# Nanobody design against a DUF4440 domain-containing protein

The target was a DUF4440 domain-containing protein from Enterobacterales.

Target sequence: MTVVLDEIKALECSLHGVRRKDKLWLEKVLHADFREITRSGVMVDRQQTVAALTAETQDLRLEAEGFQLQTLNESCVILTYKTFLNRGNENRRYTLRASCWTNAGGTGWQMIFHQGTPAAETLTCG

Starting nanobody, numbered sequentially along the chain: QVQLQESGGGLVQAGGSLRLSCAASGSTLNIDSMGWYRQAPGKQRELVAAITTGGSTDYANSVKGRFTISRDNAANTVYLQMNSLKPEDTAVYYCNVLMYIVSSLYKDYWGQGTQVTVSS

Modelled complex:
């Protein structure tokens, strides 16, 4: 279990850094049927995701923490975690994230689904 | 692509007020937040105020109670009302639009900047 978590976490985080610009890497890590629901509620597919990740040159500093793995079976897991953009002394605004990873094809773990959801915020007086 | 139209800077005496505005046009569907950063000579760019599409705001401690950010969602326009201005508020103020793209990918857009000068 701990070894599998570290492996899935490393694959997930590879999409947050410079390897996201490597189309061959993305095609290895993203399942053919990959889909994502964006924070704005739009469904995007693998082709759209690869195109967007590889086209963008700006690297903003994303911090990820709180990784937990739920094992459904030998070939299917759900990874949950939270992220924020590190923009200096700004208040952290977290995005809660879930990804589904599969290895049913025997070709290595691939992400088949991802969703980010803005974390609930504490009310503040202005 | 997103284009930003900034206005509202200038010279003002201490204790005075200015109102900055920034309108975003182009591909605006995935705007996460809009706001203002400022940079004084020899300092790093710092957050002044930001507002999310959902209306949540964030302010630098140095401007709380004096500055108010608001947004016209239909026009994709953000306003910064700056009251009780102090000489230390002197800086170039940059409109910022933060867009999310896919997955964990975000992109900053920056205006050209507008000078705010607060005289003693």
């Amino acid at each position: 279990m701990t070894v599998v978590l570290d492996e899935i976490k490393a694959l997930e985080c590879s999409l947050h850094g410079v390897r996201r610009k490597d189309k061959l890497w993305l095609e290895k890590v993203l399942h053919a049927d990959f889909r994502e629901i964006t924070r704005s509620g739009v469904m995007v597919d693998r082709q759209q995701t690869v195109a967007a990740l590889t086209a963008e040159t700006q690297d903003l500093r994303l911090e990820a923490e709180g990784f937990q793995l739920q094992t459904l079976n030998e070939s299917c897991v759900i990874l949950t975690y939270k992220t924020f953009l590190n923009r200096g002394n700004e208040n952290r605004r977290y995005t809660l994230r879930a990804s589904c990873w599969t290895n049913a094809g025997g070709t290595g773990w691939q992400m088949i689904f991802h969703q980010g959801t803005p974390a609930a915020e504490t009310l503040t007086c202005g | 692509q997103v284009q930003l139209q900034e206005s509202g800077g200038g010279l003002v005496q201490a204790g005075g007020s200015l109102r900055l505005s920034c309108a975003a046009s182009g591909s605006t569907l995935n705007i996460d937040s809009m706001g203002w950063y400022r940079q004084a000579p020899g300092k790093q760019r710092e957050l002044v105020a930001a507002i999310t599409t959902g209306g949540s705001t964030d302010y630098a401690n140095s401007v709380k109670g004096r500055f108010t950010i608001s947004r016209d969602n239909a026009a994709n326009t953000v306003y910064l009302q700056m009251n009780s201005l102090k000489p230390e508020d002197t800086a170039v103020y940059y409109c910022n639009v933060l867009m999310y793209i896919v997955s964990s990918l975000y992109k900053d857009y920056w205006g050209q900047g507008t000078q705010v000068t607060v005289s003693s």

Nothing was measured in the laboratory; all structures and effects on binding are computed predictions.

## 1. Tyr106Gln

The first candidate carried Tyr106Gln in the binder's CDR3, where tyrosine hydrogen-bonded to target Arg39 and lay against target Leu85. It was predicted to attach far less firmly than the starting design and was discarded. Glutamine only grazed target Leu85 and nearby residues, and the bond to Arg39 disappeared. A flexible amide probably could not replace the broad surface of the ring.

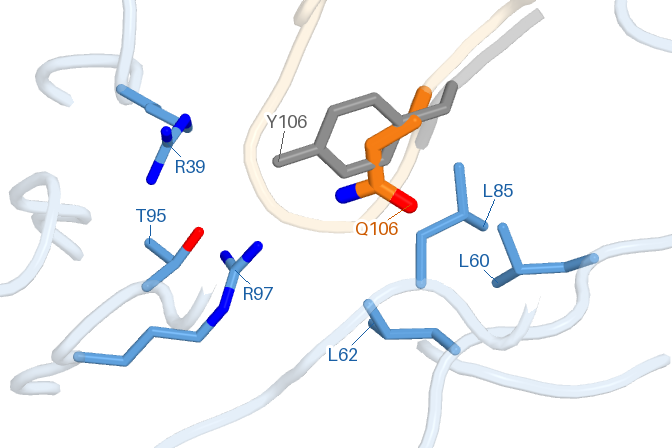
Tyr106Gln near target Arg39, Leu85 and Arg97, with the old side chain in gray, the new one in orange and target residues in blue. Here and below, any dashes link polar atoms that lie close in one sampled model; the discussion ignores those that don't recur across predictions.

## 2. Tyr106Glu

Tyr106Glu placed an acid at the same position, between target Arg39 and Leu85. The binder's predicted hold loosened greatly, and the starting design was retained. No reliable bound arrangement emerged, so new contacts could not be assigned. Any attraction to the nearby target arginines apparently failed to make up for the missing ring.

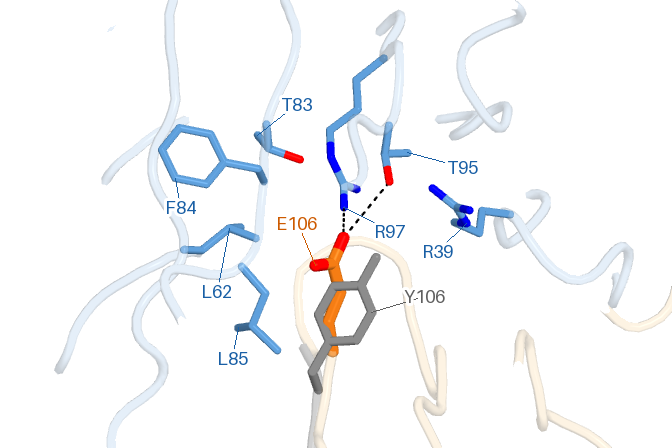
Tyr106Glu with target Arg39, Leu85, Thr95 and Arg97.

## 3. Tyr106Gly

Tyr106Gly removed the side chain that reached target Arg39 and Leu85. With it in place, predicted binding fell sharply, and the mutation was dropped. The binder's placement was again uncertain. Together, the three substitutions suggested that this site needed a large ring to fill it.

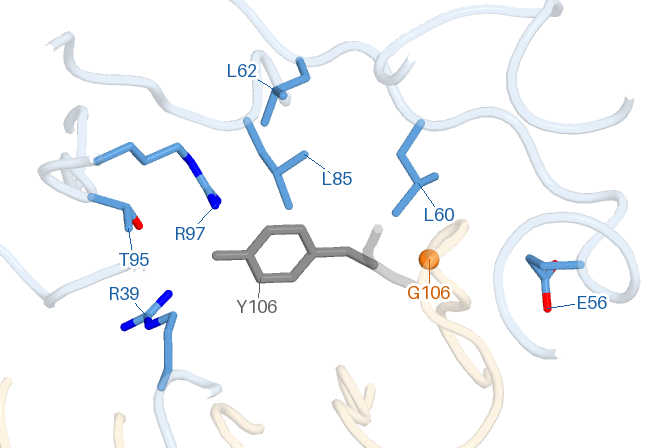
Tyr106Gly laid onto the earlier design's pose, with target Arg39, Leu62 and Leu85.

## 4. Leu98Pro

Leu98Pro altered a residue early in CDR3 that made hydrophobic contact with target Leu85. Predicted binding was greatly diminished, leaving the starting design ahead. The complex could not be modelled with confidence. Proline restricts the backbone and lacks an amide hydrogen, so it may have distorted the loop as well as removing the leucine contact.

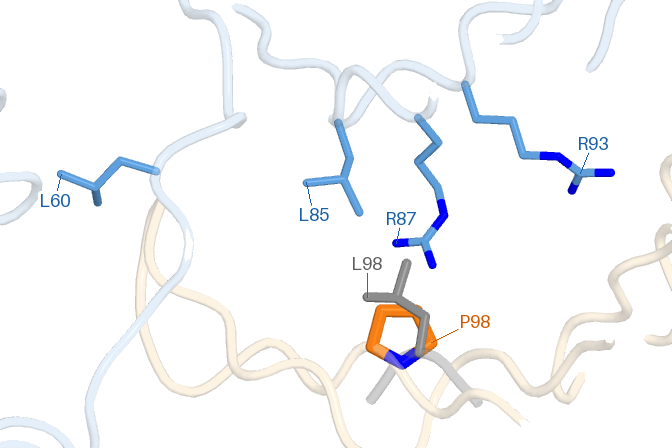
Leu98Pro with target Leu60, Leu85, Arg87 and Arg93.

## 5. Ser104Thr

Ser104Thr added a methyl group to a CDR3 residue that rested on target Leu62. The candidate was predicted to bind more tightly than the starting design and became the best design so far. Threonine kept that contact and also reached target His16, in a helix, and Arg97, in a strand. The methyl probably filled spare room between them. Elsewhere, binder Asp58 gained a hydrogen bond to target Asn89, while binder Leu47 lost contact with target Glu90.

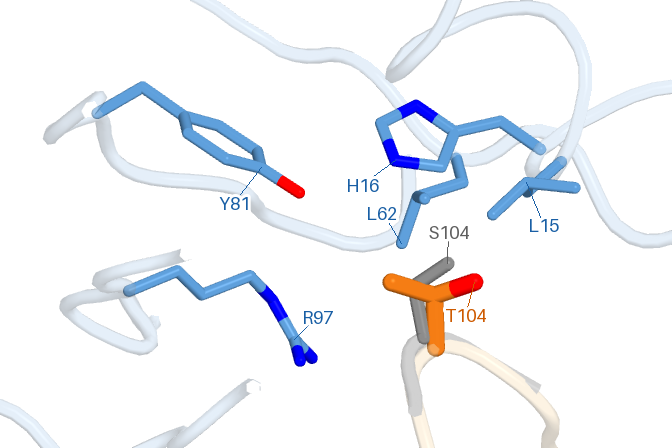
Ser104Thr with target His16, Leu62 and Arg97.

## 6. Ser56Arg

Ser56Arg changed a CDR2 serine that, in the best design so far, only brushed target Arg93. The binder was predicted to attach with about equal firmness, and the mutation was not kept. Arginine lay against target Glu121 without forming a salt bridge, which may explain why the charge brought no benefit. Binder Tyr37 and Leu47 engaged target Glu90, while hydrogen bonds from binder Asp58 to target Asn89 and binder Asn96 to target Arg87 were lost.

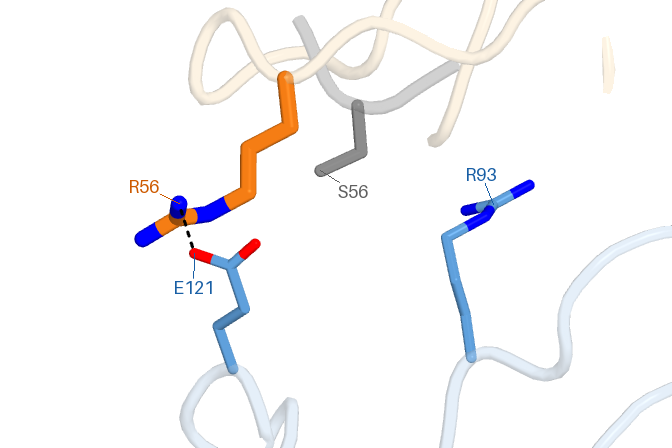
Ser56Arg with target Arg93 and Glu121.

## 7. Tyr59Ala and Tyr100Leu

This candidate combined Tyr59Ala in CDR2 with Tyr100Leu in CDR3. Tyr59 had made marginal contact with target Glu90, and Tyr100 had leaned on target Thr38 and Arg39. The predicted hold was essentially unchanged, and neither mutation was carried forward. Ala59 had no stable contact, whereas Leu100 met the same target residues as tyrosine. Neither ring appeared essential, although opposing effects could have cancelled.

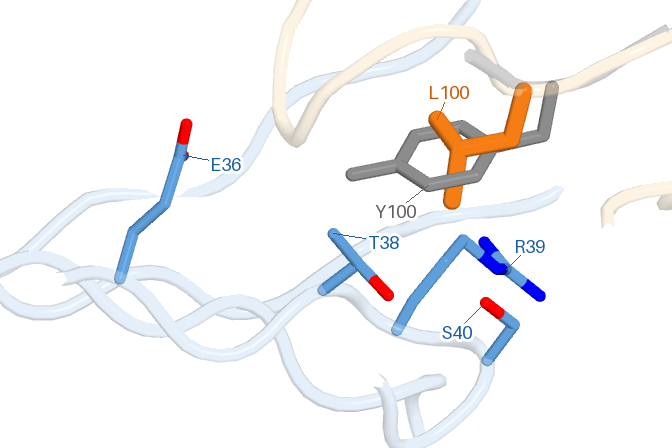
Tyr100Leu with target Thr38, Arg39 and Ser40.

## 8. Ala50Leu and Lys107Arg

Ala50Leu enlarged a CDR2 residue with no persistent target contact, while Lys107Arg replaced a CDR3 lysine that formed a salt bridge with target Glu56. With both in place, predicted binding rose, and the candidate became the best design so far.

Arg107 preserved the salt bridge and added contact with Gln58 in the same target loop, while Leu50 lightly touched target Glu90 and Arg93. Arginine's broader charged group may have suited that loop, but neither mutation was tested alone. Binder Tyr37 and Leu47 also engaged target Glu90, as they had in candidates 6 and 7 without a net gain.

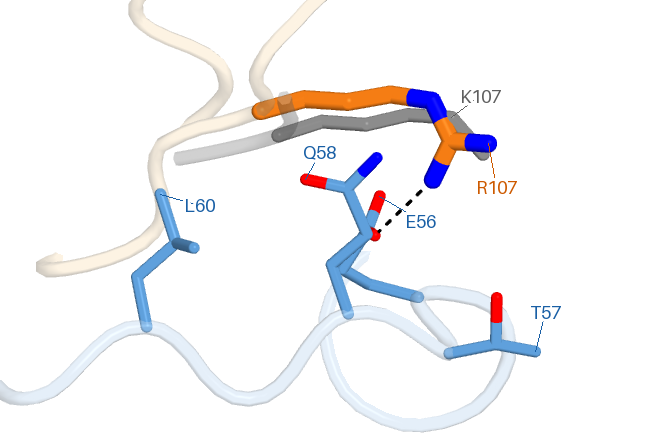
Lys107Arg with target Glu56, Gln58 and Leu60.

## 9. Leu98Arg and Arg107His

Leu98Arg and Arg107His changed the CDR3 residues that contacted, respectively, target Leu85 and target Glu56 and Gln58. Predicted binding was severely diminished relative to the best design so far, and both were rejected. No dependable model of the complex was obtained. Arg98 would bring a charge against a hydrophobic residue, and the shorter, mostly neutral His107 would be a poor salt-bridge partner. Either could have caused the loss.

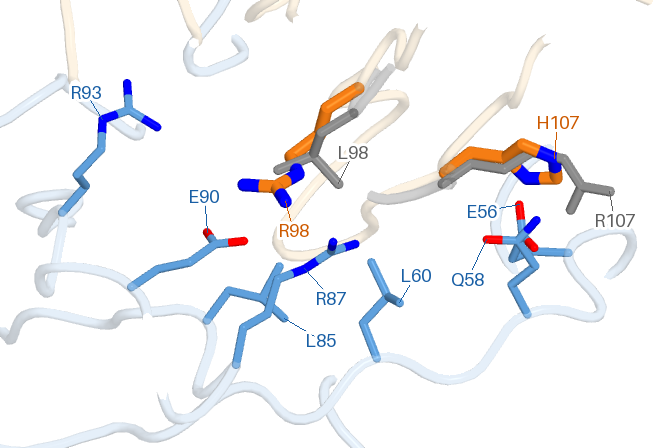
Arg107His and Leu98Arg with target Glu56, Gln58, Leu85 and Arg87.

## 10. Asp32Arg and Asp108Pro

Asp32Arg reversed a CDR1 charge that paired with target Arg39 and Arg93, and Asp108Pro removed a CDR3 charge that paired with target Arg87. Asp108 also touched target Leu60 and hydrogen-bonded through its backbone to target Gln58. The candidate was predicted to bind far more loosely and was set aside. Its position on the target was unresolved. Repulsion at Arg32, lost salt bridges and backbone strain from proline were all plausible causes.

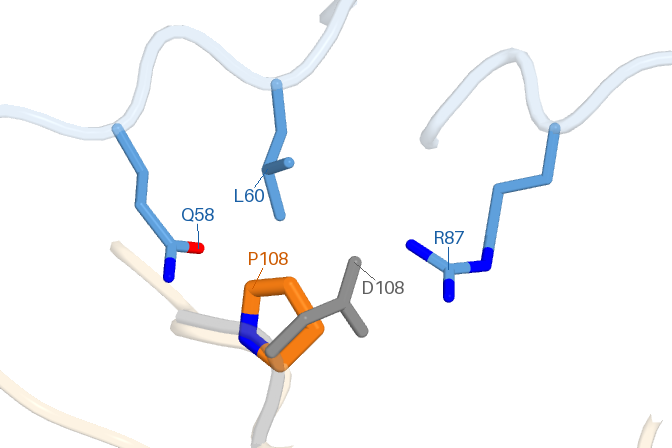
Asp108Pro laid onto the earlier design's pose, with target Gln58, Leu60 and Arg87.

## 11. Ser33Gly and Ser56Leu

Ser33Gly removed a CDR1 side chain that skimmed target Arg93, and Ser56Leu replaced a CDR2 serine that now hydrogen-bonded to target Glu121. The binder was predicted to attach less firmly, so neither was adopted. Gly33 made no lasting contact, and Leu56 rested on target Glu121 without the hydrogen bond. Binder Tyr37 and Leu47 also lost their contacts with target Glu90. Lost polar contacts or a more flexible CDR1 may have contributed.

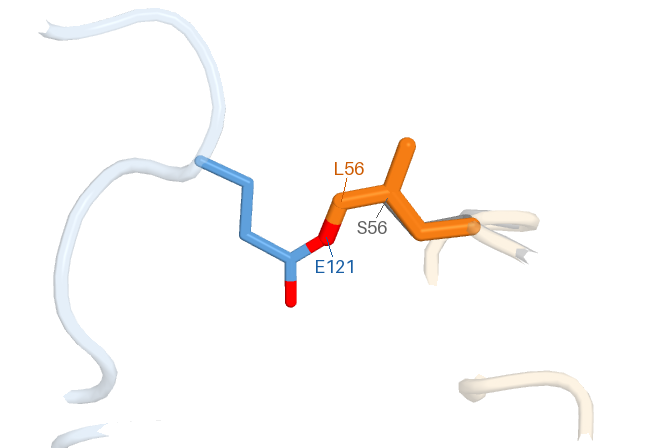
Ser56Leu with target Glu121.

## 12. Arg107Asn

Arg107Asn alone replaced the CDR3 arginine that formed a salt bridge with target Glu56 and lay along target Gln58. The predicted hold loosened greatly, and arginine was retained. Asparagine lost the bridge and only grazed target Gln58 and Leu60. Binder Val102 and Leu105 also lost contact with target Val44 and Arg20, respectively. A long, positive side chain, whether lysine or arginine, probably helped anchor the whole loop.

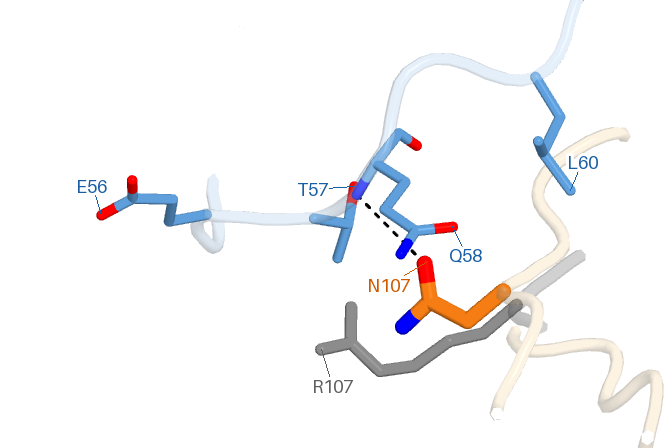
Arg107Asn with target Glu56, Gln58 and Leu60.

## 13. Tyr100Asn and Tyr106Trp

Tyr100Asn and Tyr106Trp exchanged two CDR3 tyrosines. Tyr100 lay against target Thr38 and Arg39, while Tyr106 contacted target Arg39 and Leu85 and hydrogen-bonded to Arg39 and Thr95. With the pair in place, predicted binding rose, giving a new best design so far.

Asn100 hydrogen-bonded to the backbone of target Arg39, and binder Ser33 gained a hydrogen bond to target Arg93. Trp106 still covered target Arg39 and Leu85 but made neither of tyrosine's hydrogen bonds. This suggested that aromatic bulk mattered more there than the hydroxyl, although the gain could not be assigned to either mutation.

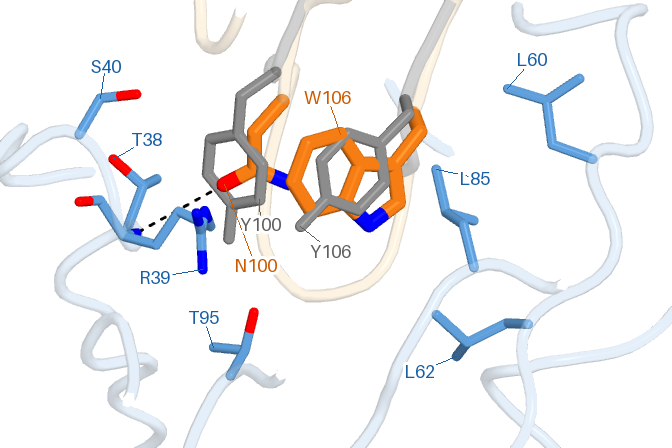
Tyr106Trp and Tyr100Asn with target Thr38, Arg39, Leu85 and Thr95.

## 14. Gly55Asp and Asn100Leu

Gly55Asp altered a CDR2 residue with no steady partner on the target, and Asn100Leu replaced the CDR3 amide bonded to the target Arg39 backbone. Predicted binding was diminished, and both mutations were discarded. Asp55 found no partner either, and Leu100 lay against target Thr38 instead of Arg39. The bond from binder Ser33 to target Arg93 also disappeared. Leucine had been tolerated in place of tyrosine in candidate 7, so the decline may have reflected the loss of asparagine's hydrogen bond, though Asp55 could have contributed.

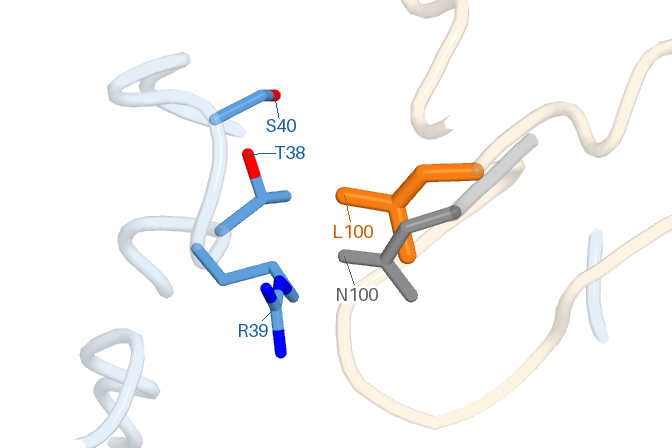
Asn100Leu with target Thr38, Arg39 and Ser40.

## 15. Gly54Ala and Asp108Gly

Gly54Ala changed a CDR2 residue without a stable target contact. Asp108Gly removed the CDR3 acid that paired with target Arg87 and bonded through its backbone to target Gln58. The candidate was predicted to bind far more loosely than the best design so far and was rejected. Ala54 gained no contact, and Gly108 lost both interactions, only brushing target Leu60. Losing the aspartate was the likelier cause, consistent with candidate 10, but neither candidate isolated it.

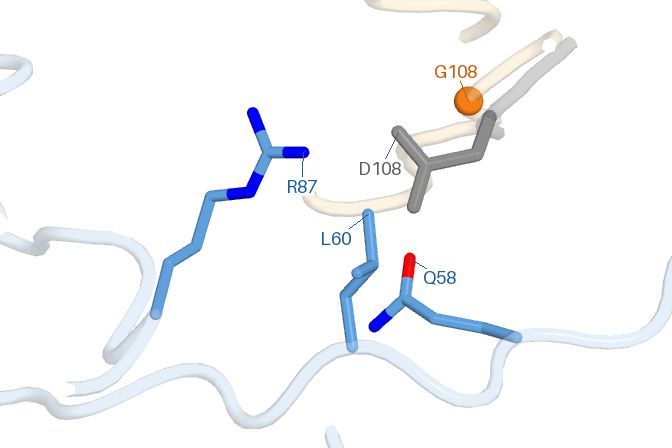
Asp108Gly with target Gln58, Leu60 and Arg87.

## The best design

Candidate 13 was best overall, carrying Ala50Leu, Tyr100Asn, Ser104Thr, Tyr106Trp and Lys107Arg. It was predicted to bind far better than the starting design, and its interface was modelled with confidence.

Final sequence: QVQLQESGGGLVQAGGSLRLSCAASGSTLNIDSMGWYRQAPGKQRELVALITTGGSTDYANSVKGRFTISRDNAANTVYLQMNSLKPEDTAVYYCNVLMNIVSTLWRDYWGQGTQVTVSS

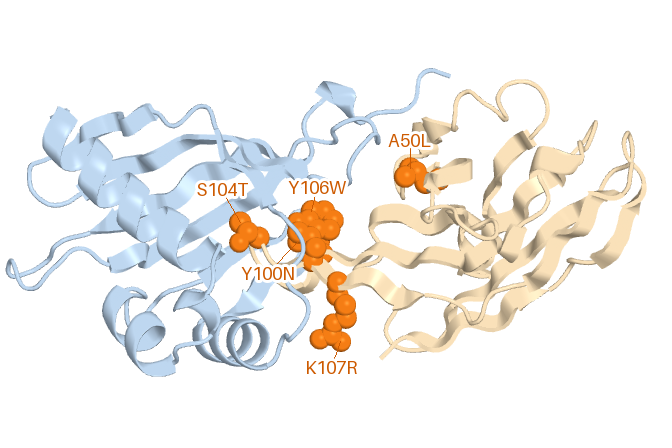
The final complex, with the target in pale blue, the binder in pale orange and side chains that differ from the start as orange spheres.

## What the predictions favored

CDR3 carried most of the interface. Single mutations supported a large aromatic residue at binder position 106 against target Arg39 and Leu85, a long positive residue at 107 for target Glu56, and threonine at 104 among target His16, Leu62 and Arg97. Leucine was also favored at 98, against target Leu85. Paired mutations pointed less directly to asparagine at 100 for the target Arg39 backbone, aspartate at 32 for target Arg39 and Arg93, and aspartate at 108 for target Arg87.

Binder Val102 and Leu105 supplied hydrophobic contacts around target Ala52, Ser103 bonded through its backbone to target Glu36 and Arg97, and framework Tyr37 bonded to target Arg87 and Glu90. These positions were never varied.

The predictions argued against removing the ring at 106, placing a short neutral residue at 107 or putting proline at 98. Candidates that gave up the acids facing the target's arginines also fared poorly, and CDR2 mutations showed no benefit that could be credited to them alone.